Target, the N-terminal of MaoC-like dehydratase domain-containing protein from Pseudomonadota: MFNYDHFEVGKKYGSDSFTVDRDQIDKWLSVYPDDDNGDLMPPGMIAMIQIQCYMACITPRPKGNVHGSQVFDLRRMPKVSETLTTDVECTKKEIRKGRKWVETTYTTRGDEGDVVFTGVMTTLVAA

Starting design, a 68-residue minibinder: MFEEYLFEIDDPALVYDIFAKVFDSLRKDIIGRIEFDFEYLEDGIVRVKVKYGDIELELDFDLKDYEN

Here is the predicted structure of the unmutated complex.
């Protein structure tokens, strides 16, 4: 169970793969049509890729984990048909005024193994 | 957590809506660092504060619209 005590700074908790194919883009655009980016991935899918990695790797987890802050650092936008691999690592833990904060860092790599973007998500953990 | 309306990570519709609307307010050719802070205001409002270079945005979301 991924409560506060389960996280260890420097520990990696797995990876998730996502291919930016037309079917996935069309599903996203059916809800967010203004996010269309031609031959490149829609920008909003950056968040979807991180959250899917979180859900796949940081499991099982209690209900009620809250989003505290987010940082994205984009090196390039993925191309349509590119397969992305995202790794997740706990990079910081802190108890602050009785609140339990965990920082997880997501590194997303493209077809050539290059980092395309990273995400740093700070979570107020439920337990 | 006594607040009934919080931005929970396990709510994909809420998560995707917030980030999609923020990216729509920026540019499609975003490169570099984008920072988000979430301020939980009264009455179920979350204020999303975004910093991207010299651009600073604030968007308010009513979490009651996303109640599950």
């Amino acid at each position: 169970m991924f409560n506060y005590d389960h996280f260890e700074v420097g520990k990696k908790y797995g990876s998730d793969s996502f291919t930016v194919d037309r079917d996935q883009i069309d599903k996203w655009l059916s809800v967010y049509p203004d996010d269309d980016n031609g031959d490149l991935m829609p920008p909003g899918m950056i968040a979807m890729i991180q959250i899917q990695c979180y859900m796949a790797c940081i499991t099982p987890r209690p209900k009620g984990n809250v989003h505290g802050s987010q940082v994205f650092d984009l090196r390039r936008m993925p191309k349509v048909s590119e397969t992305l691999t995202t790794d997740v690592e706990c990079t910081k833990k802190e108890i602050r005024k009785g609140r339990k904060w965990v920082e997880t860092t997501y590194t997303t790599r493209g077809d050539e193994g290059d980092v395309v973007f990273t995400g740093v998500m700070t979570t107020l953990v439920a337990a | 957590m006594f607040e009934e309306y919080l931005f929970e990570i396990d709510d994909p519709a809420l998560v995707y809506d917030i980030f999609a609307k923020v990216f729509d307010s920026l540019r499609k050719d975003i490169i570099g660092r984008i920072e988000f802070d979430f301020e939980y205001l009264e009455d179920g409002i979350v204020r999303v504060k975004v910093k991207y270079g010299d651009i600073e945005l604030e968007l308010d979301f009513d979490l009651k619209d996303y109640e599950n």

The site combines a target strand running from Gly64 to Leu74 with a helical surface that includes Trp28, Tyr32, Pro43, Ile51 and Met55. The binder's N-terminal loop and first strand pair with that strand, while its first helix lies against the helical surface. All structures and outcomes here are computed predictions, not laboratory measurements. Each candidate adds binder mutations to the baseline, the best design so far.

Candidate 1 is Leu6→Asn/Asp17→Pro/Arg33→Gly, replacing residues that touch target Val66, Tyr32 and Val71, respectively. It is computed to be neutral, and the baseline stands. Asn6 keeps its contact, Pro17 loses a backbone hydrogen bond to target Tyr32, and Gly33 only grazes target Phe72 and Asp73. The original side chains therefore seem dispensable.

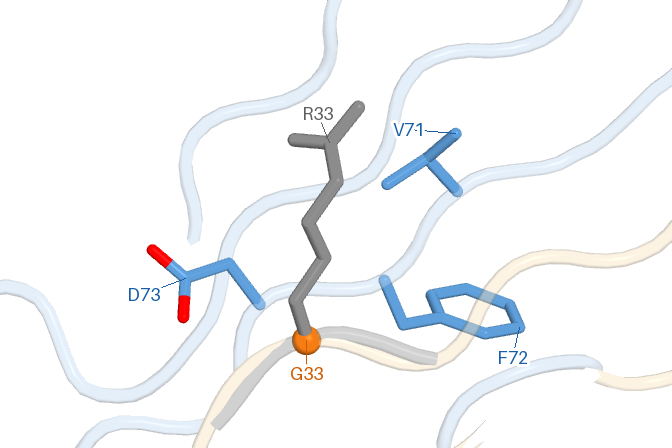
Arg33→Gly beside target Val71, Phe72 and Asp73, with the old side chain gray, the new residue orange and target residues blue. Here and below, any dashes link polar atoms that lie close in one sampled model; only those that persist from model to model count as bonds in the text.

In candidate 2, Ala20→Phe/Lys28→Arg/Tyr40→Phe alters contacts with target Tyr32, the region around Asp35, and Val66 and His67, respectively. The computed effect is neutral, so nothing is kept. Phe20 extends to target Asp34 and Asp35, Arg28 disengages, and Phe40 lacks the hydroxyl that bonded to the target His67 backbone. Gains and losses may cancel.

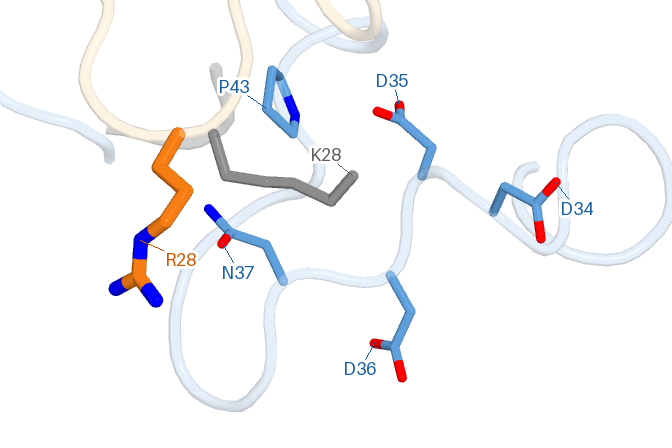
Lys28→Arg with target Asp34, Asp35, Asn37 and Pro43.

Candidate 3 carries Leu6→Met/Phe23→Leu/Arg33→Lys. Binder Phe23 rests against target Pro43, Gly44 and Phe72, while the other two meet target Val66 and Val71. The set is computed to be neutral and is not adopted. Met6 keeps its partner, Lys33 shifts to target Asp73, and Leu23 retains only faint contact. The contacts do not explain why this loss is tolerated.

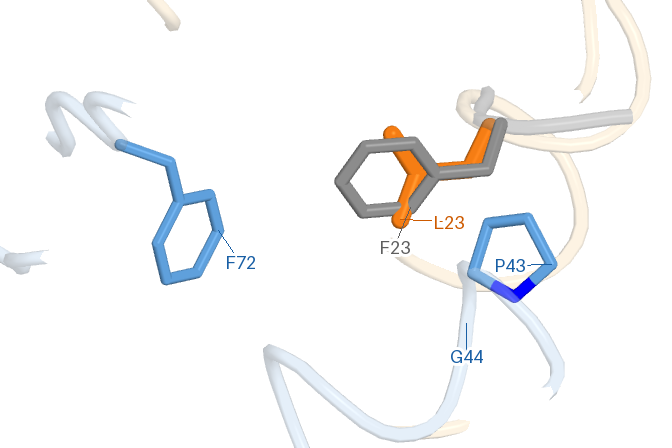
Phe23→Leu with target Pro43, Gly44 and Phe72.

Candidate 4, Asp17→Tyr/Ile30→Tyr/Phe36→Leu, changes residues lying on target Tyr32, Leu74, and the Gln70 and Phe72 pair. It is computed to be on a par with the baseline, which stays. Tyr30 moves to target Pro43 and Leu36 loses target Phe72, but positions 17 and 36 keep their backbone hydrogen bonds, which may matter more than their side chains.

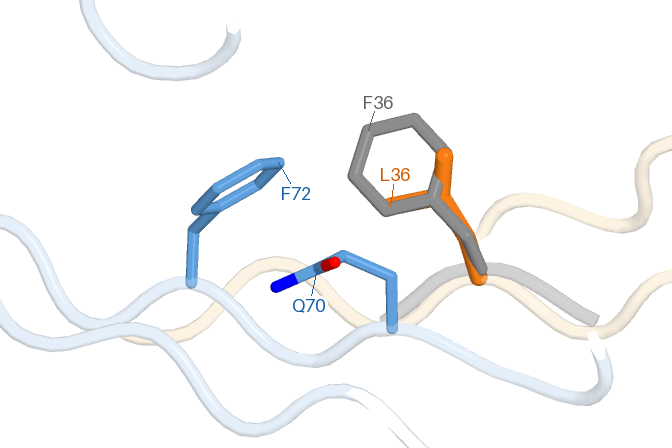
Phe36→Leu with target Gln70 and Phe72.

Candidate 5 introduces Lys28→Arg/Gly32→Trp/Glu35→Asp. Binder Lys28 lies by target Asp35, Gly32 bonds to the target Leu74 backbone, and Glu35 touches target Val71. The combination is computed to be strongly unfavorable. Trp32 adds packing against target Ile46, Phe72 and Leu74, yet binder Val15, Arg28 and Ile30 lose contacts. The loop may need glycine's conformational freedom more than extra hydrophobic bulk.

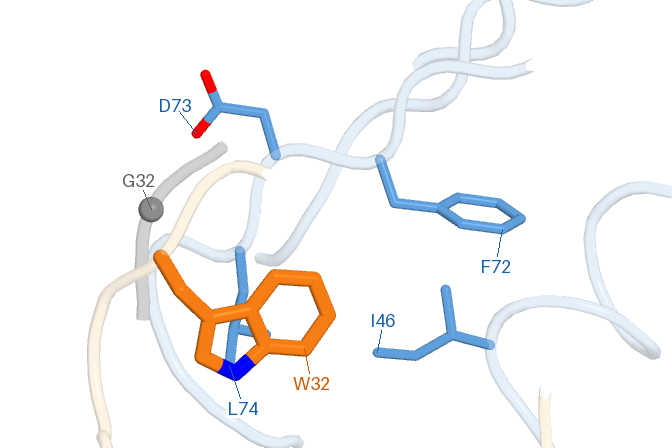
Gly32→Trp with target Ile46, Phe72 and Leu74.

Candidate 6 is Phe7→Leu/Ile9→Val/Pro12→Lys. Binder Phe7 contacts target His67, Ile9 sits among target Tyr54, His67, Met121 and their neighbors, and Pro12 meets target Met55. These mutations are computed to be favorable and enter the baseline. Leu7 and Val9 preserve the backbone bonds to target His67 and Asn65, and Lys12 still touches target Met55. Smaller hydrophobic side chains may seat the loop more easily, although no mutation can be credited alone.

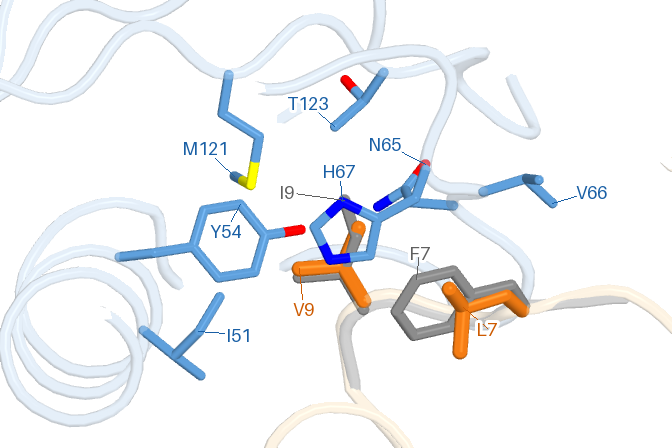
Ile9→Val and Phe7→Leu with target Tyr54, Asn65, His67 and Met121.

In candidate 7, Glu8→Ala/Asp17→Asn/Ile30→Glu replaces the partners of target Gly64, Tyr32 and Leu74. The computed result is strongly unfavorable. Ala8 and Glu30 scarcely reach the target, and Asn17 keeps only its backbone hydrogen bond. Since position 17 tolerates proline and tyrosine, likelier causes are the shortened residue 8 or a charge beside the target's hydrophobic Leu74.

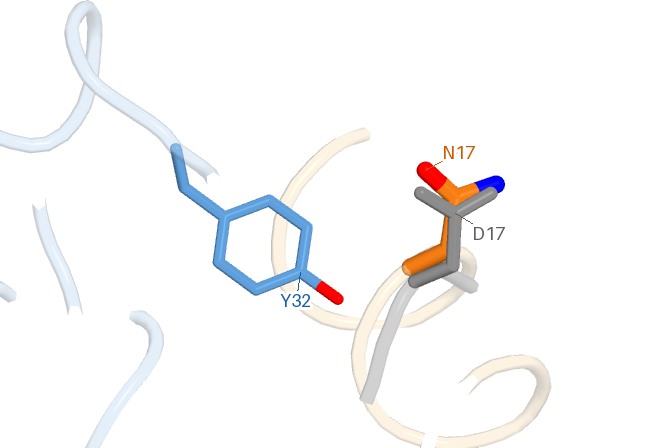
Asp17→Asn with target Tyr32.

Candidate 8 makes Lys12→Ile/Ile31→Arg/Gly32→Ser, at residues contacting target Met55, Arg76 and Leu74. It is computed to be strongly unfavorable. Ile12 and Ser32 preserve their interactions, whereas Arg31 loses the packing against target Arg76. Repulsion from target Arg75 and Arg76 is plausible, as is loop strain from replacing glycine.

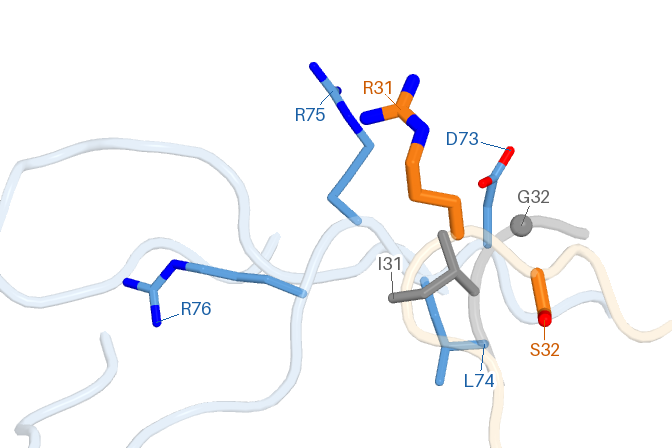
Gly32→Ser and Ile31→Arg with target Leu74, Arg75 and Arg76.

Candidate 9 carries Ala20→Val/Phe36→Thr/Phe38→Asn. Binder Ala20 touches target Tyr32, and the two phenylalanines cover the target strand between His67 and Phe72. Computed to be favorable, this design becomes the baseline. Val20 reaches target Trp28 as well, Thr36 keeps the backbone bond to target Gln70, and Asn38 adds hydrogen bonds to both the side chain and backbone of target His67. Fuller helix packing and a polar partner for the histidine may both contribute.

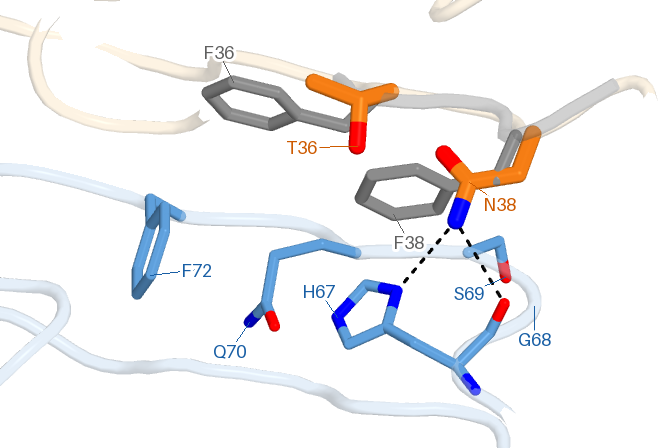
Phe38→Asn and Phe36→Thr with target His67, Gly68, Gln70 and Phe72.

Candidate 10 is Ala13→Met/Phe23→Tyr/Glu35→Lys. Binder Ala13 skims target Tyr32, Phe23 nestles among target Pro43, Gly44, Ile46 and Phe72, and Glu35 meets target Val71. The set is computed to be strongly unfavorable. The binder adopts a different pose in which none of the new residues holds a contact. A hydroxyl may fit poorly in the nonpolar patch around position 23, though the other mutations could share responsibility.

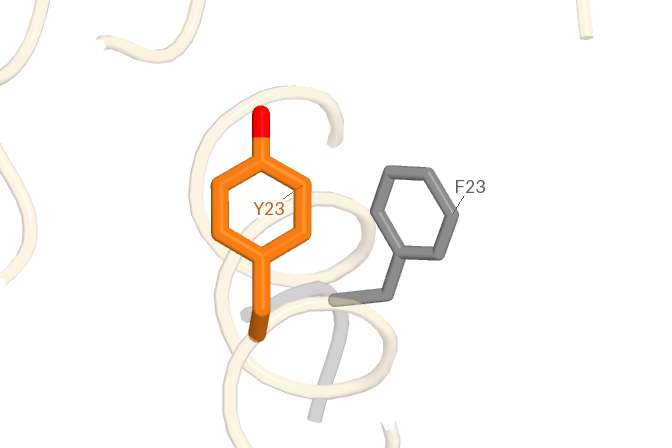
Phe23→Tyr, with the old binder laid onto the new pose and no target residue near enough to draw.

Candidate 11 introduces Lys28→Gly/Asn38→Phe/Glu39→Lys. Binder Lys28 now only brushes target Asn37, Asn38 bonds to target His67 and Gly68, and Glu39 has no lasting partner. The outcome is computed to be neutral, leaving the baseline unchanged. Gly28 and Lys39 stay clear of the target, while Phe38 trades the bonds to target His67 for packing. This suggests that Asn38 alone does not account for the gain in candidate 9.

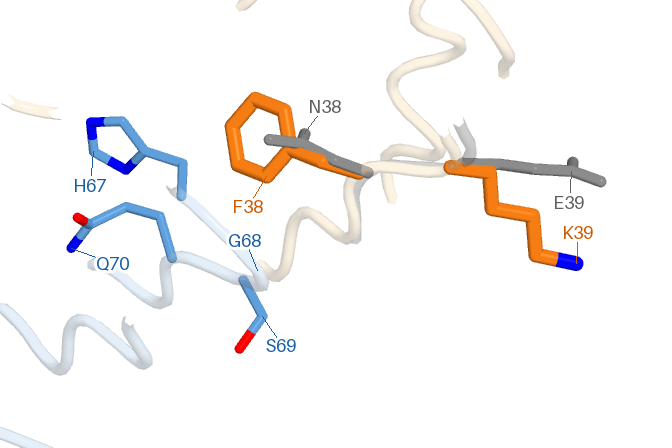
Asn38→Phe and Glu39→Lys with target His67, Gly68, Ser69 and Gln70.

In candidate 12, Leu7→Asn/Ile31→Leu/Glu35→Ala changes residues resting on target His67, the Leu74 and Arg76 pair, and Val71. It is computed to be strongly unfavorable. The binder cannot be placed reliably, so new contacts cannot be read. Weaker packing at several points along the target strand is one possible cause.

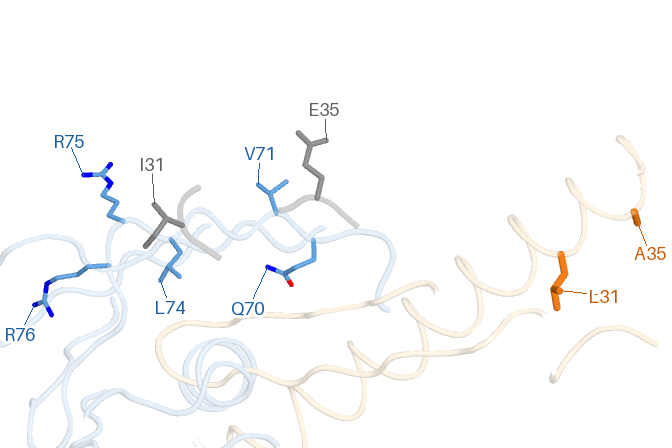
Ile31→Leu and Glu35→Ala, laid onto the baseline pose, with target Val71, Leu74 and Arg76.

Candidate 13 makes Val9→His/Arg33→Met/Asn38→Leu. Binder Val9 occupies the pocket of target Tyr54, His67 and Met121, Arg33 touches target Val71, and Asn38 bonds to target His67. The computed effect is strongly unfavorable, and no dependable pose emerges. Positions 33 and 38 accept other substitutions, so suspicion falls mainly on the larger, polar histidine in the pocket.

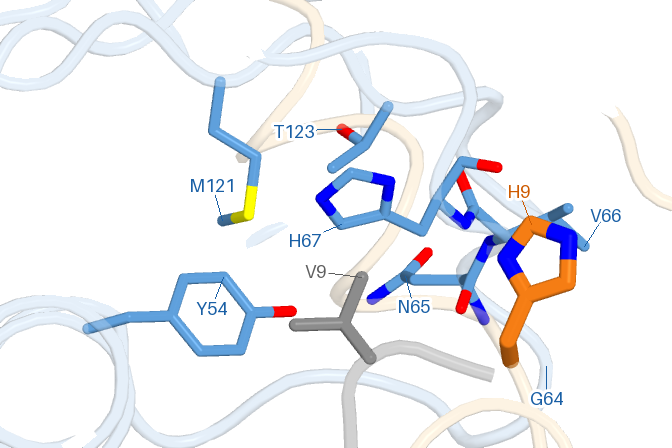
Val9→His, laid onto the baseline pose, with target Tyr54, His67 and Met121.

Candidate 14 is Phe19→Val/Ile31→Leu/Thr36→Arg. Binder Phe19 spans target Ala47, His67, Gln70 and Phe72, Ile31 lies on target Leu74 and Arg76, and Thr36 pairs with target Gln70. This is computed to be strongly unfavorable, with the binder's placement uncertain. Valine is probably too short to bridge the target's helix and strand, but Ile31→Leu, shared with candidate 12, may also be costly.

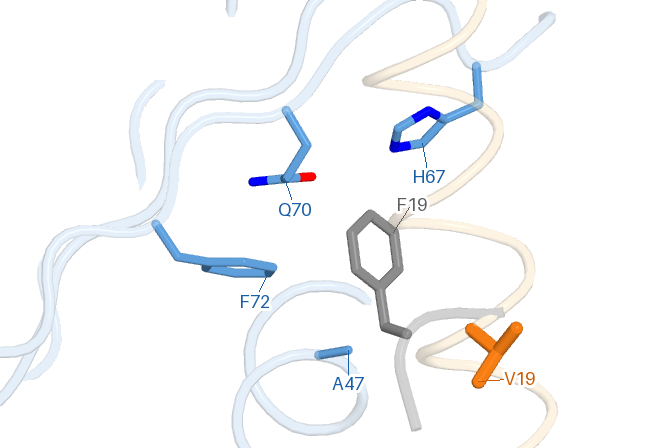
Phe19→Val, laid onto the baseline pose, with target Ala47, His67, Gln70 and Phe72.

Candidate 15, Glu8→Thr/Asp10→Glu/Glu35→Trp, involves a contact with target Gly64, a salt bridge to target Arg61 and a contact with target Val71. It is computed to be unfavorable. All these interactions persist, and Glu10 additionally reaches target Met55, so the contacts leave the decline unexplained.

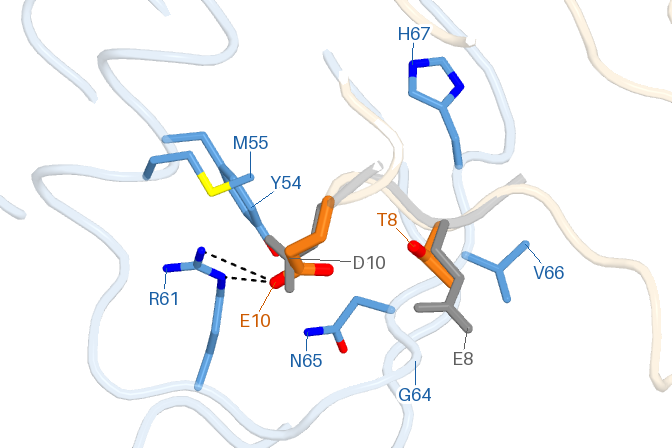
Asp10→Glu and Glu8→Thr with target Met55, Arg61 and Gly64.

Candidate 16 carries Ile30→Met/Gly32→Leu/Asn38→Thr, replacing two partners of target Leu74 and one of target His67. The mutations are computed to be strongly unfavorable. Thr38 still bonds to the histidine and Leu32 leans on target Leu74, but Met30 disengages and binder Ile31 loses target Arg76. As in candidate 5, a side chain at position 32 may displace its neighbors.

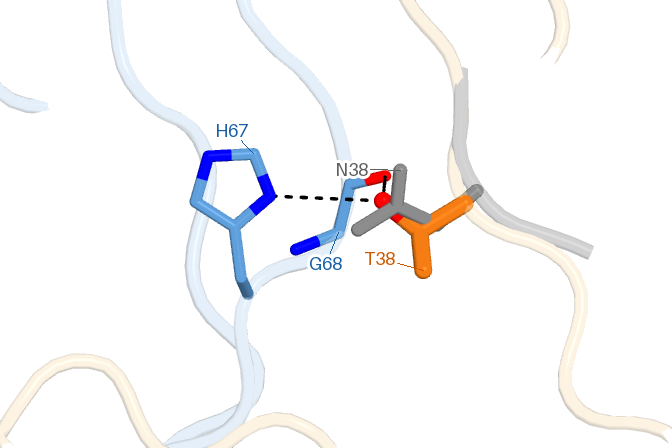
Asn38→Thr with target His67 and Gly68.

In candidate 17, Phe23→Met/Ile30→Val/Gly32→Met replaces the ring between target Pro43 and Phe72 and the same two partners of target Leu74. The result is computed to be strongly unfavorable. Met23 retains only target Pro43, Val30 makes no stable contact, and binder Ile31 again leaves target Arg76. A new salt bridge from binder Arg33 to target Asp73 apparently cannot offset the lost packing.

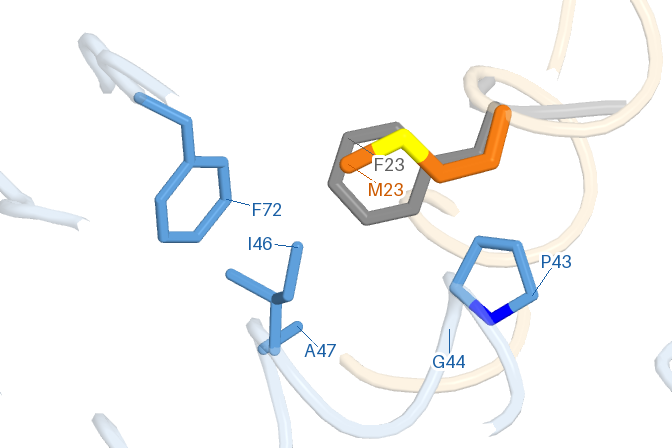
Phe23→Met with target Pro43, Gly44, Ile46 and Phe72.

Candidate 18 introduces Val9→Thr/Tyr16→Trp/Ile30→Lys. Binder Val9 fills the pocket at target Tyr54, Tyr16 contacts target Trp28, Tyr32, Met48 and Ile51, and Ile30 meets target Leu74. It is computed to be unfavorable. Thr9 gains a hydrogen bond to target Tyr54, but Trp16 loses target Ile51 and Lys30 makes only glancing contact. The new bond may not repay the burial of a hydroxyl and the reduced hydrophobic packing.

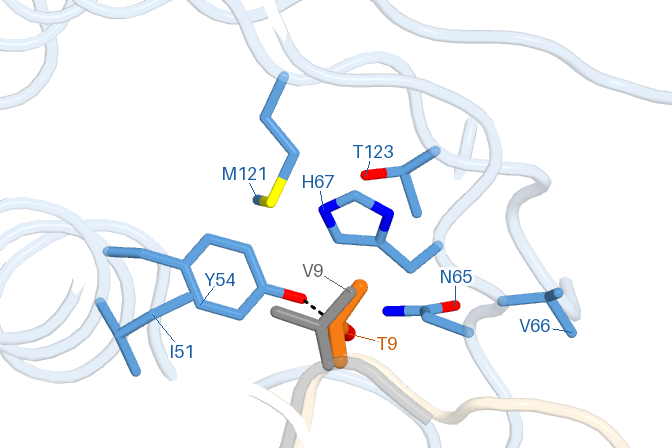
Val9→Thr with target Tyr54, His67 and Met121.

The best design overall is candidate 9, which combines Phe7→Leu/Ile9→Val/Pro12→Lys with Ala20→Val/Phe36→Thr/Phe38→Asn. It is computed to be far more favorable than the starting design, and its interface is predicted with confidence.

Final sequence: MFEEYLLEVDDKALVYDIFVKVFDSLRKDIIGRIETDNEYLEDGIVRVKVKYGDIELELDFDLKDYEN

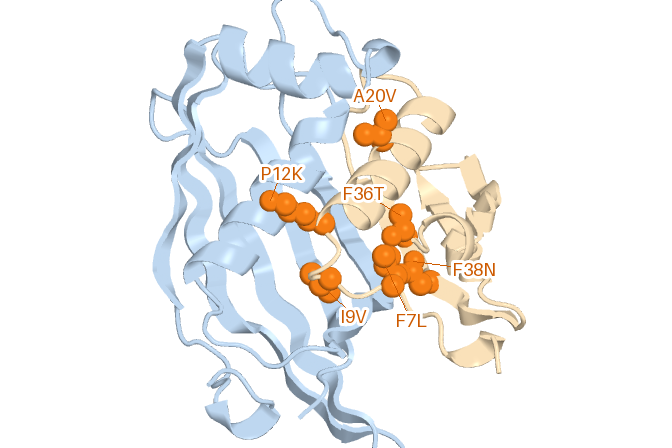
The final complex, with the target pale blue, the binder pale orange and side chains that differ from the start as orange spheres.

Against this target, the predictions favor a binder that follows the exposed strand, with backbone hydrogen bonds from binder positions 9, 7, 38, 36, 34 and 32 to target Asn65, His67, Gly68, Gln70, Phe72 and Leu74, respectively. They favor compact hydrophobic residues at binder positions 7, 9 and 20, and the best design keeps an aspartate at 10 opposite target Arg61. The binder's aromatic Tyr16, Phe19 and Phe23 carry the helix packing, although leucine is tolerated at 23. Binder positions 6, 17, 28 and 33 appear permissive, 36 needs no ring, and 38 accepts asparagine or phenylalanine.

The binder loop beside target Leu74 appears best left as Ile30, Ile31 and Gly32: every candidate that changes position 31 or 32 is computed to be strongly unfavorable. The predictions also argue against charge at 30, polar residues at 7 or 9, a small residue at 19 and a hydroxyl at 23. Each of these preferences is inferred from mutations made in combination.